The target is a bacterial carrier domain-containing protein.

Target sequence: MTYSSEVPIERAGIIELITTSAQDVLQMRDGAGEQLPVLGEETRLIGQGAILDSLGLVSLIVEVEQRLSDELGINLILADERAMSQKRSPFRSIGALADYICDLIAEQGAHA

Starting minibinder: HRRRRRRRRRRRRRRRERERLKRVLKRLIRRLRRQNPGKDPAVFDELFEKADEFVDSLEELTAEAFIDFQKYVYKELRQ

Here is the predicted structure of the unmutated complex.
């Protein structure tokens, strides 16, 4: 089997999409985002050390879904029963969310 | 003075957060409308009203409340 790259979708690209979305959400907070934290795949989204509150997390989920649709043509539902049934939450970090999104994309391609 | 200013700040912050949440939910609904061009437009008009009602009825936004609202939205689109 000749492995060809999945042209529009790579994990690093998904991480960048999530990171950009998180930066946008943080910039909408009161008090201006002059000192935004450095974001990366290890950045926590829920629990101890999380960068977002509940509104921020909801905003992030909606923004990521919208960017996946607008930029990549991929229609995913991120916050549903499947996500909630995971042993560990896909929303625990940017990297975990990226991995989950990549898994959902691969599943979509297998069924197409 | 100090306690009064803190309460006023909290009220304004909560009002801005509710307005922001309404905008977030309406963006979701507009995206779903674009993705479902054959669906009766009245379904989306109702969803916009439901989004306002959801936000106005909330005492606190939780991830669970948002997930429940999102489930409702997708259920309406299936039927």
């Amino acid at each position: 089997m000749t492995y060809s790259s999945e042209v529009p979708i790579e994990r690093a690209g998904i991480i960048e999409l999530i990171t950009t979305s998180a930066q946008d959400v943080l910039q909408m907070r009161d008090g201006a985002g002059e000192q935004l934290p450095v974001l990366g795949e290890e950045t926590r989204l829920i629990g101890q050390g999380a960068i977002l509150d509940s509104l921020g997390l909801v905003s992030l989920i909606v923004e990521v879904e919208q960017r996946l649709s607008d930029e990549l043509g991929i229609n995913l539902i991120l916050a549903d029963e499947r996500a909630m049934s995971q042993k560990r939450s896909p929303f625990r970090s940017i990297g975990a969310l990226a991995d989950y999104i990549c898994d959902l994309i691969a599943e979509q391609g297998a069924h197409a | 003075h100090r306690r009064r200013r803190r309460r006023r700040r909290r009220r304004r912050r909560r009002r801005r957060e509710r307005e922001r949440l309404k905008r977030v939910l309406k963006r979701l609904i507009r995206r779903l409308r674009r993705q479902n061009p054959g669906k009766d437009p009245a379904v989306f008009d109702e969803l916009f009203e439901k989004a306002d009602e959801f936000v106005d009825s909330l005492e606190e936004l939780t991830a669970e409340a948002f997930i429940d609202f999102q489930k409702y939205v997708y259920k309406e689109l299936r039927q």

All structures and effects described here are model predictions, and none has been tested in the lab.

The first round tries V24L in the binder's first helix, where the valine rests against target S59 and V62. The mutation is predicted to diminish binding sharply. Leucine reaches the same residues, but farther along the helix, binder R34 loses its salt bridge to target D70 and binder Q35 its hydrogen bond to target S69. The larger side chain may keep the helix from seating properly.

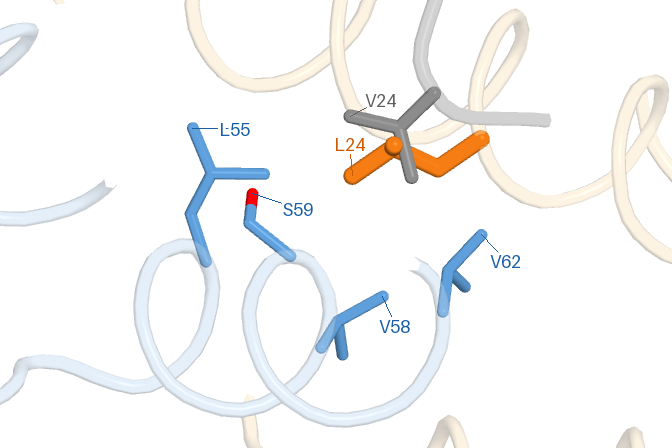
V24L with target L55, V58, S59 and V62, showing the old side chain in gray, the new in orange and target residues in blue. Each close-up shows one of several predicted models, with close polar atoms joined by dashes; only those that persist from model to model count as bonds in the text.

Next, R13A removes a first-helix arginine that only grazes target D30 and D53. This design ranks far lower. Alanine makes no lasting contact, and binder Q70 loses its hydrogen bond to the backbone of target A79. A positive charge near those aspartates may help even without close pairing.

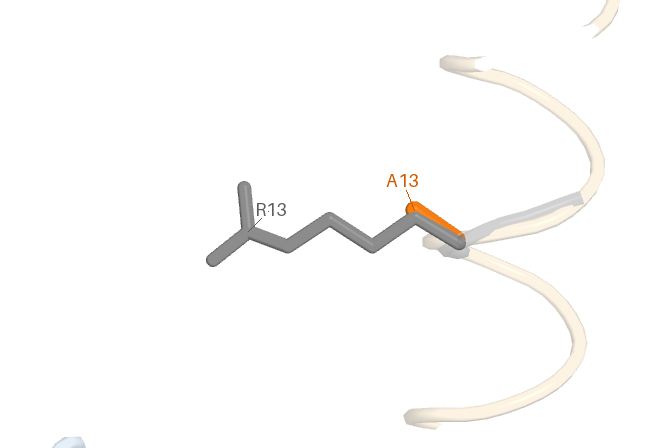
R13A, with the old binder superimposed on the new pose and no target residue close enough to draw.

N36Y changes a binder loop residue that has no stable contact with the target. Predicted binding is stronger, and this design becomes the baseline. The tyrosine does not engage the target either, so the contacts leave the gain unexplained.

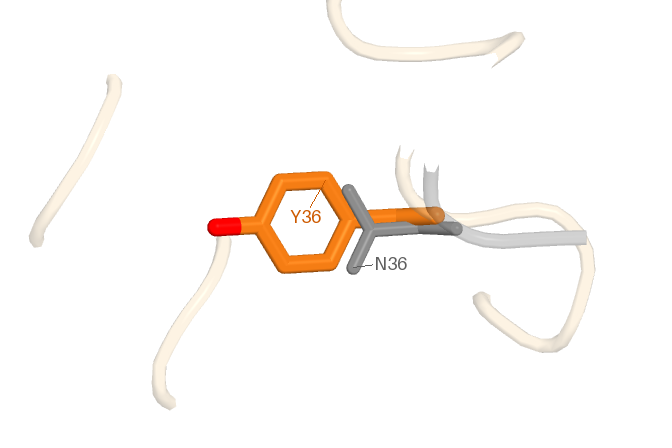
N36Y, with no target residue near enough to be shown.

Round four tests L61S in a binder loop, where the leucine lies against target S54, L55 and V58 and makes a backbone hydrogen bond to S54. The modelled interface deteriorates badly. The binder can no longer be placed reliably, suggesting that a small polar serine cannot replace leucine on this largely hydrophobic patch.

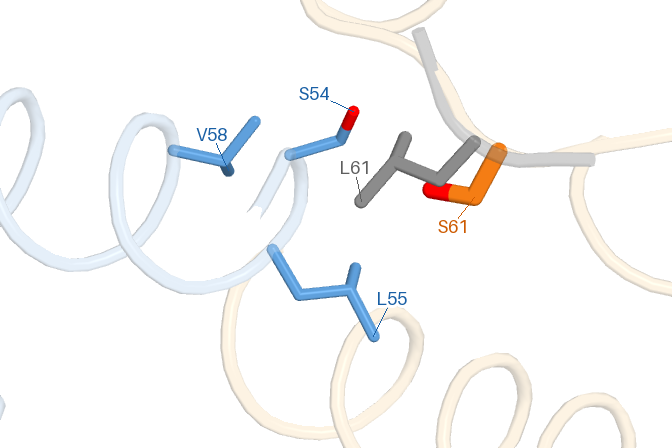
L61S with target S54, L55 and V58.

Back in the first helix, R16L replaces the arginine that forms a salt bridge with target D30. Predicted binding is much weaker. Leucine finds no regular partner, and the lost charge pair is the likely cost.

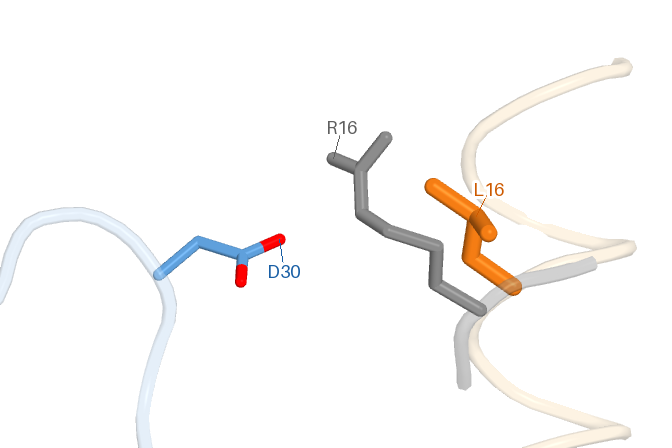
R16L with target D30.

Round six combines L28Q/Y74I. Binder L28, in the first helix, touches target V62, while binder Y74, in the third, leans on target I77. The modelled interface improves, and both mutations join N36Y in the baseline. Q28 keeps the V62 contact and adds a hydrogen bond to target E65, and I74 meets target D80 as well as I77. Binder L32 also settles against I77, and binder Q70 against target A79, although the R34 salt bridge is among the contacts lost. The added hydrogen bond and the repacking could both help, but their shares cannot be separated.

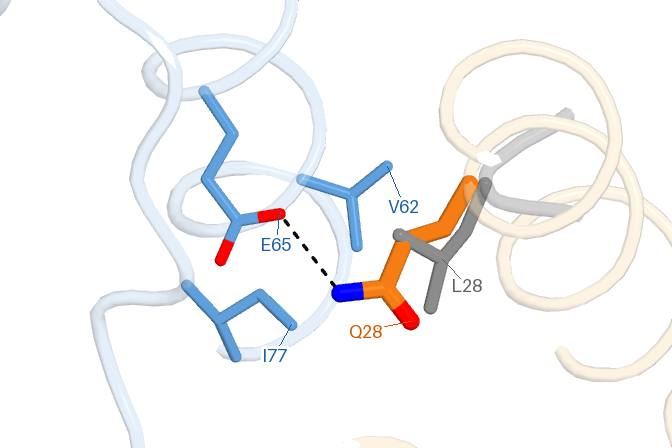
L28Q with target V62, E65 and I77.

E17D/R31A alters two charged residues in the first helix. Binder E17 touches target L55 near the like-charged D53, and binder R31 lies along target E65 and Q66, forming a salt bridge with E65. The pair ranks far below the baseline. D17 keeps the same neighbours, but A31 only brushes Q66, and binder Q35 loses its hydrogen bonds to target S69 and N75. Losing the arginine may loosen this end of the helix, though this round alone cannot assign the cost.

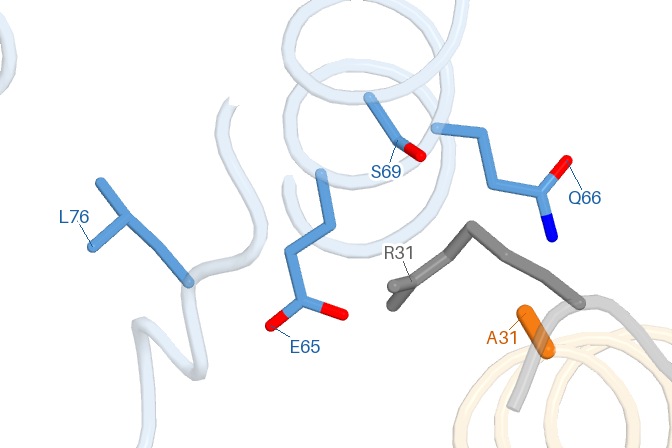
R31A with target E65, Q66, S69 and L76.

In Q28L/I67V, the glutamine touching target V62 and E65 reverts to leucine, and a third-helix isoleucine resting on target M84 is shortened. Together they are predicted to diminish binding greatly. V67 touches target A79, D80 and M84, but L28 cannot hydrogen-bond to E65, and binder L32 parts from target I77. This fits a useful role for Q28, although the valine could also be responsible.

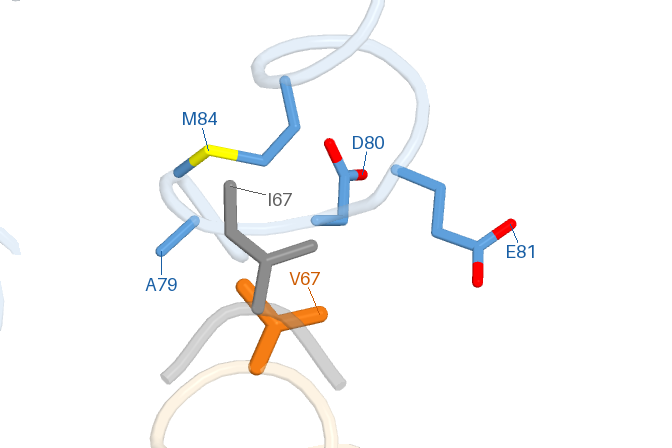
I67V with target A79, D80, E81 and M84.

Round nine takes E17D alone, shortening the glutamate beside target L55 and D53. Predicted binding is essentially unchanged, and the baseline keeps E17. The aspartate still touches L55 and no longer sits close to D53, with no evident benefit. That points to R31A as the main liability in round seven.

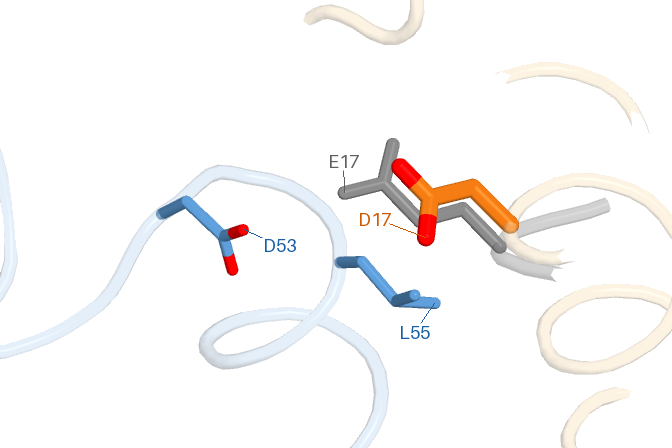
E17D with target D53 and L55.

E17D/T62F pairs that same change near target L55 and D53 with one at a binder loop threonine that has no persistent target contact. The design ranks much lower. No dependable binding pose emerges, and since E17D alone is neutral, suspicion falls on the phenylalanine.

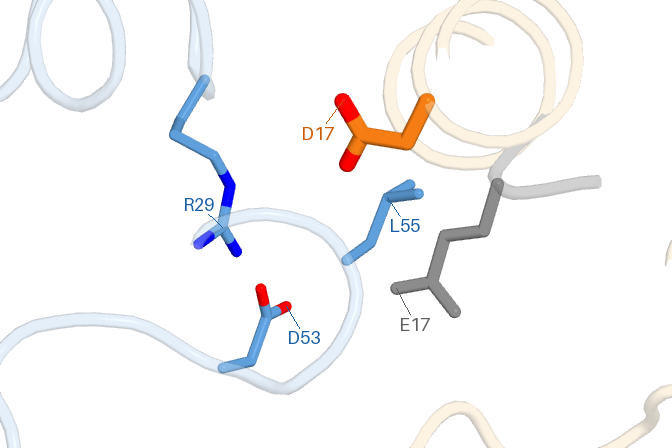
E17D with target R29, D53 and L55.

R20Q/I74Y replaces a first-helix arginine lying against target L55 and restores tyrosine where isoleucine meets target I77 and D80. The modelled interface deteriorates substantially. Q20 still touches L55, while Y74 keeps only I77, and binder Q70 comes away from target A79. Either poorer packing of the third helix or the loss of positive charge could account for it.

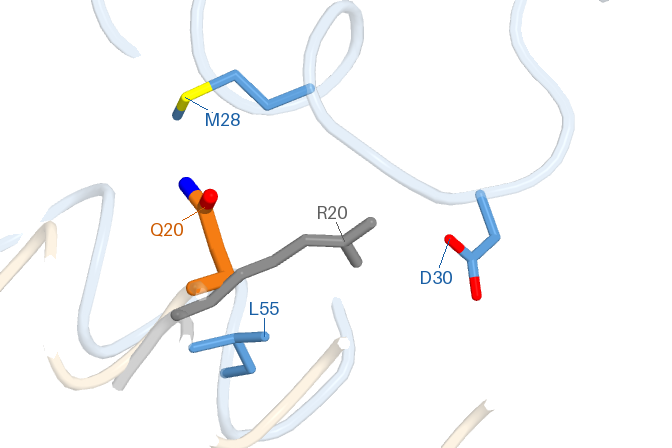
R20Q with target M28, D30 and L55.

Round twelve, R31Y/L61N, changes both the arginine on target E65 and Q66 and the loop leucine on target S54 and L55. Predicted binding is far weaker. Y31 retains the packing and hydrogen-bonds to the backbone of target L76, but the salt bridge is gone, as are binder Q35's hydrogen bonds. N61 keeps only the backbone hydrogen bond to S54. Both losses echo earlier rounds, so either mutation may contribute.

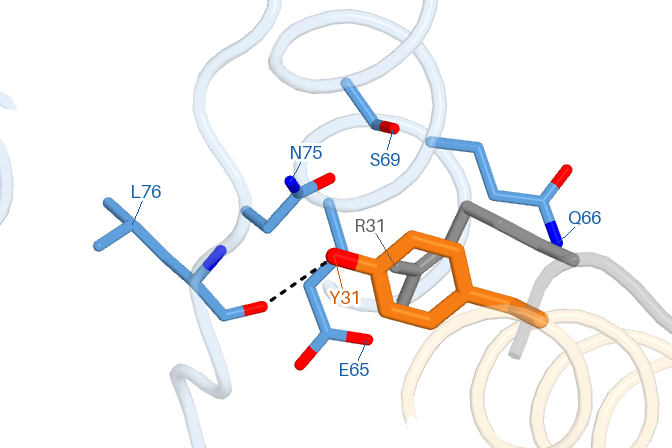
R31Y with target E65, Q66, S69, N75 and L76.

V24L now returns on the current baseline, where the valine nestles among target V58, S59 and V62. It ranks lower. Leucine touches only V62, and the binder shifts, forming new salt bridges but breaking the one between its R16 and target D30. Both tests suggest that this site suits the more compact valine.

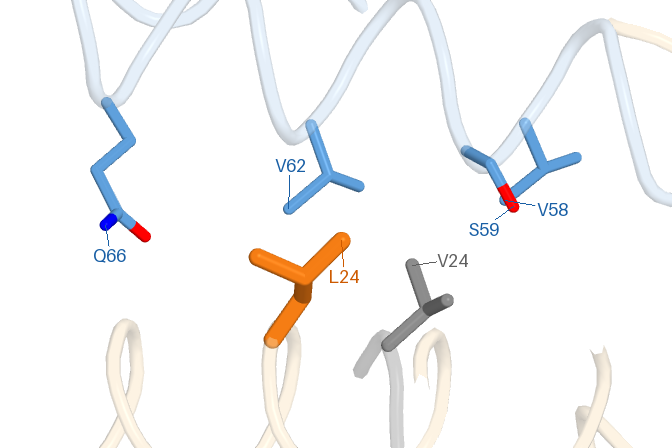
V24L with target V58, S59, V62 and Q66.

In the third helix, Q70M replaces the glutamine that sits against target A79. The mutation is predicted to diminish binding. Methionine contacts target M84 instead, and in the altered pose binder V24 leaves target S59 and V62. A hydrophobic side chain here may favor M84 at the expense of the first helix's fit.

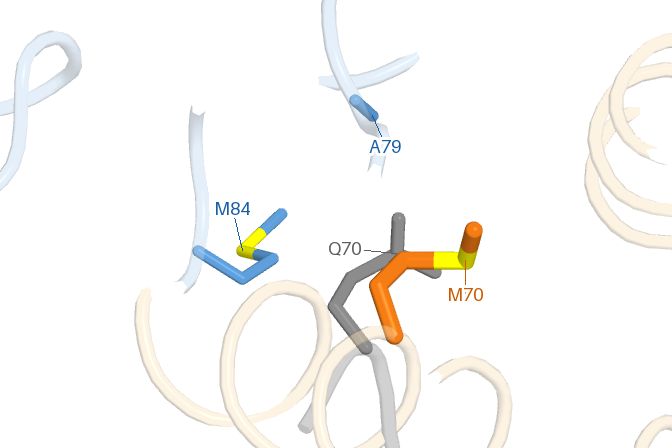
Q70M with target A79 and M84, the old binder superimposed on the new pose.

Round fifteen isolates T62F, at the loop threonine with no regular target partner. It ranks far lower. Again the binder has no reliable placement, so this mutation is enough to explain round ten. The contacts offer no reason, though a bulky ring might distort the loop carrying binder L61.

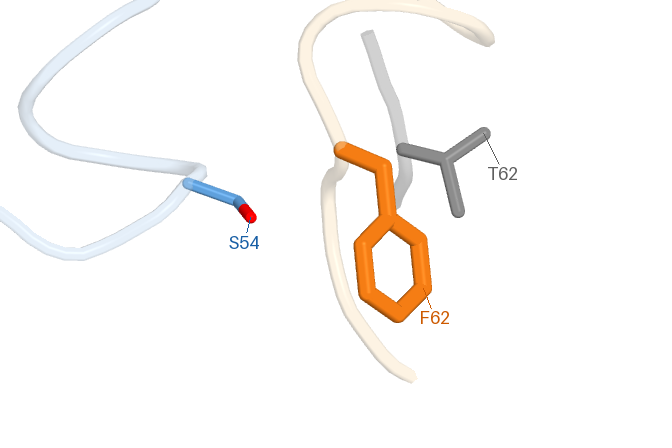
T62F with target S54.

Q70V puts a short, branched side chain in place of the glutamine on target A79. The modelled interface deteriorates severely. Like methionine, valine meets target M84 and the pose moves, with binder L21 losing target L55 and binder V24 losing target S59 and V62. Since differently shaped hydrophobic residues both displace the binder, glutamine's polarity may matter here.

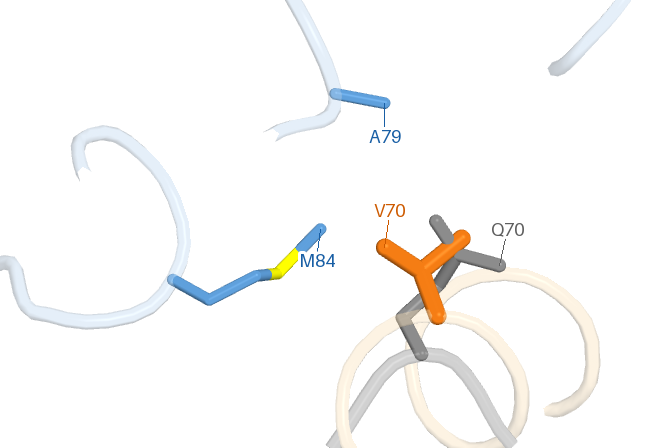
Q70V with target A79 and M84, the old binder overlaid on the new pose.

The best design carries L28Q/N36Y/Y74I. It ranks far higher than the start, and its interface is predicted with confidence.

Final sequence: HRRRRRRRRRRRRRRRERERLKRVLKRQIRRLRRQYPGKDPAVFDELFEKADEFVDSLEELTAEAFIDFQKYVIKELRQ

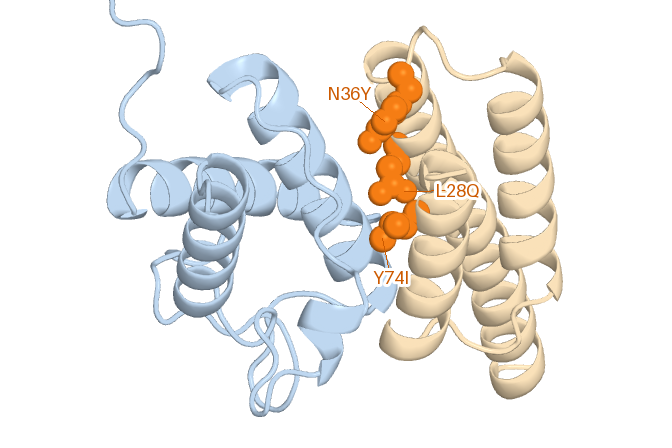
The final complex, with the target pale blue, the binder pale orange and the side chains that differ from the start as orange spheres.

Overall, the predictions favor a binder that covers the target's hydrophobic stretch of L55, V58, I61 and V62 with closely fitting side chains. Binder L21, a compact V24, F66 and the loop residue L61 do this work. Around them, the preference is for complementary polar groups: binder R16 facing target D30, binder R31 and Q28 facing target E65, and binder Q35 reaching target S69 and N75. On the adjoining surface, binder L32 and I74 cover target I77, binder I67 meets target M84, and binder Q70 rests on target A79. Q28 and I74 are supported as a pair, not individually.

The predictions disfavor enlarging binder V24 to leucine, making L61 polar, making Q70 hydrophobic, or removing the arginines that face target D30 and E65. They also favor keeping binder R13, Y36 and T62, so a residue that makes little or no contact is not necessarily free to change.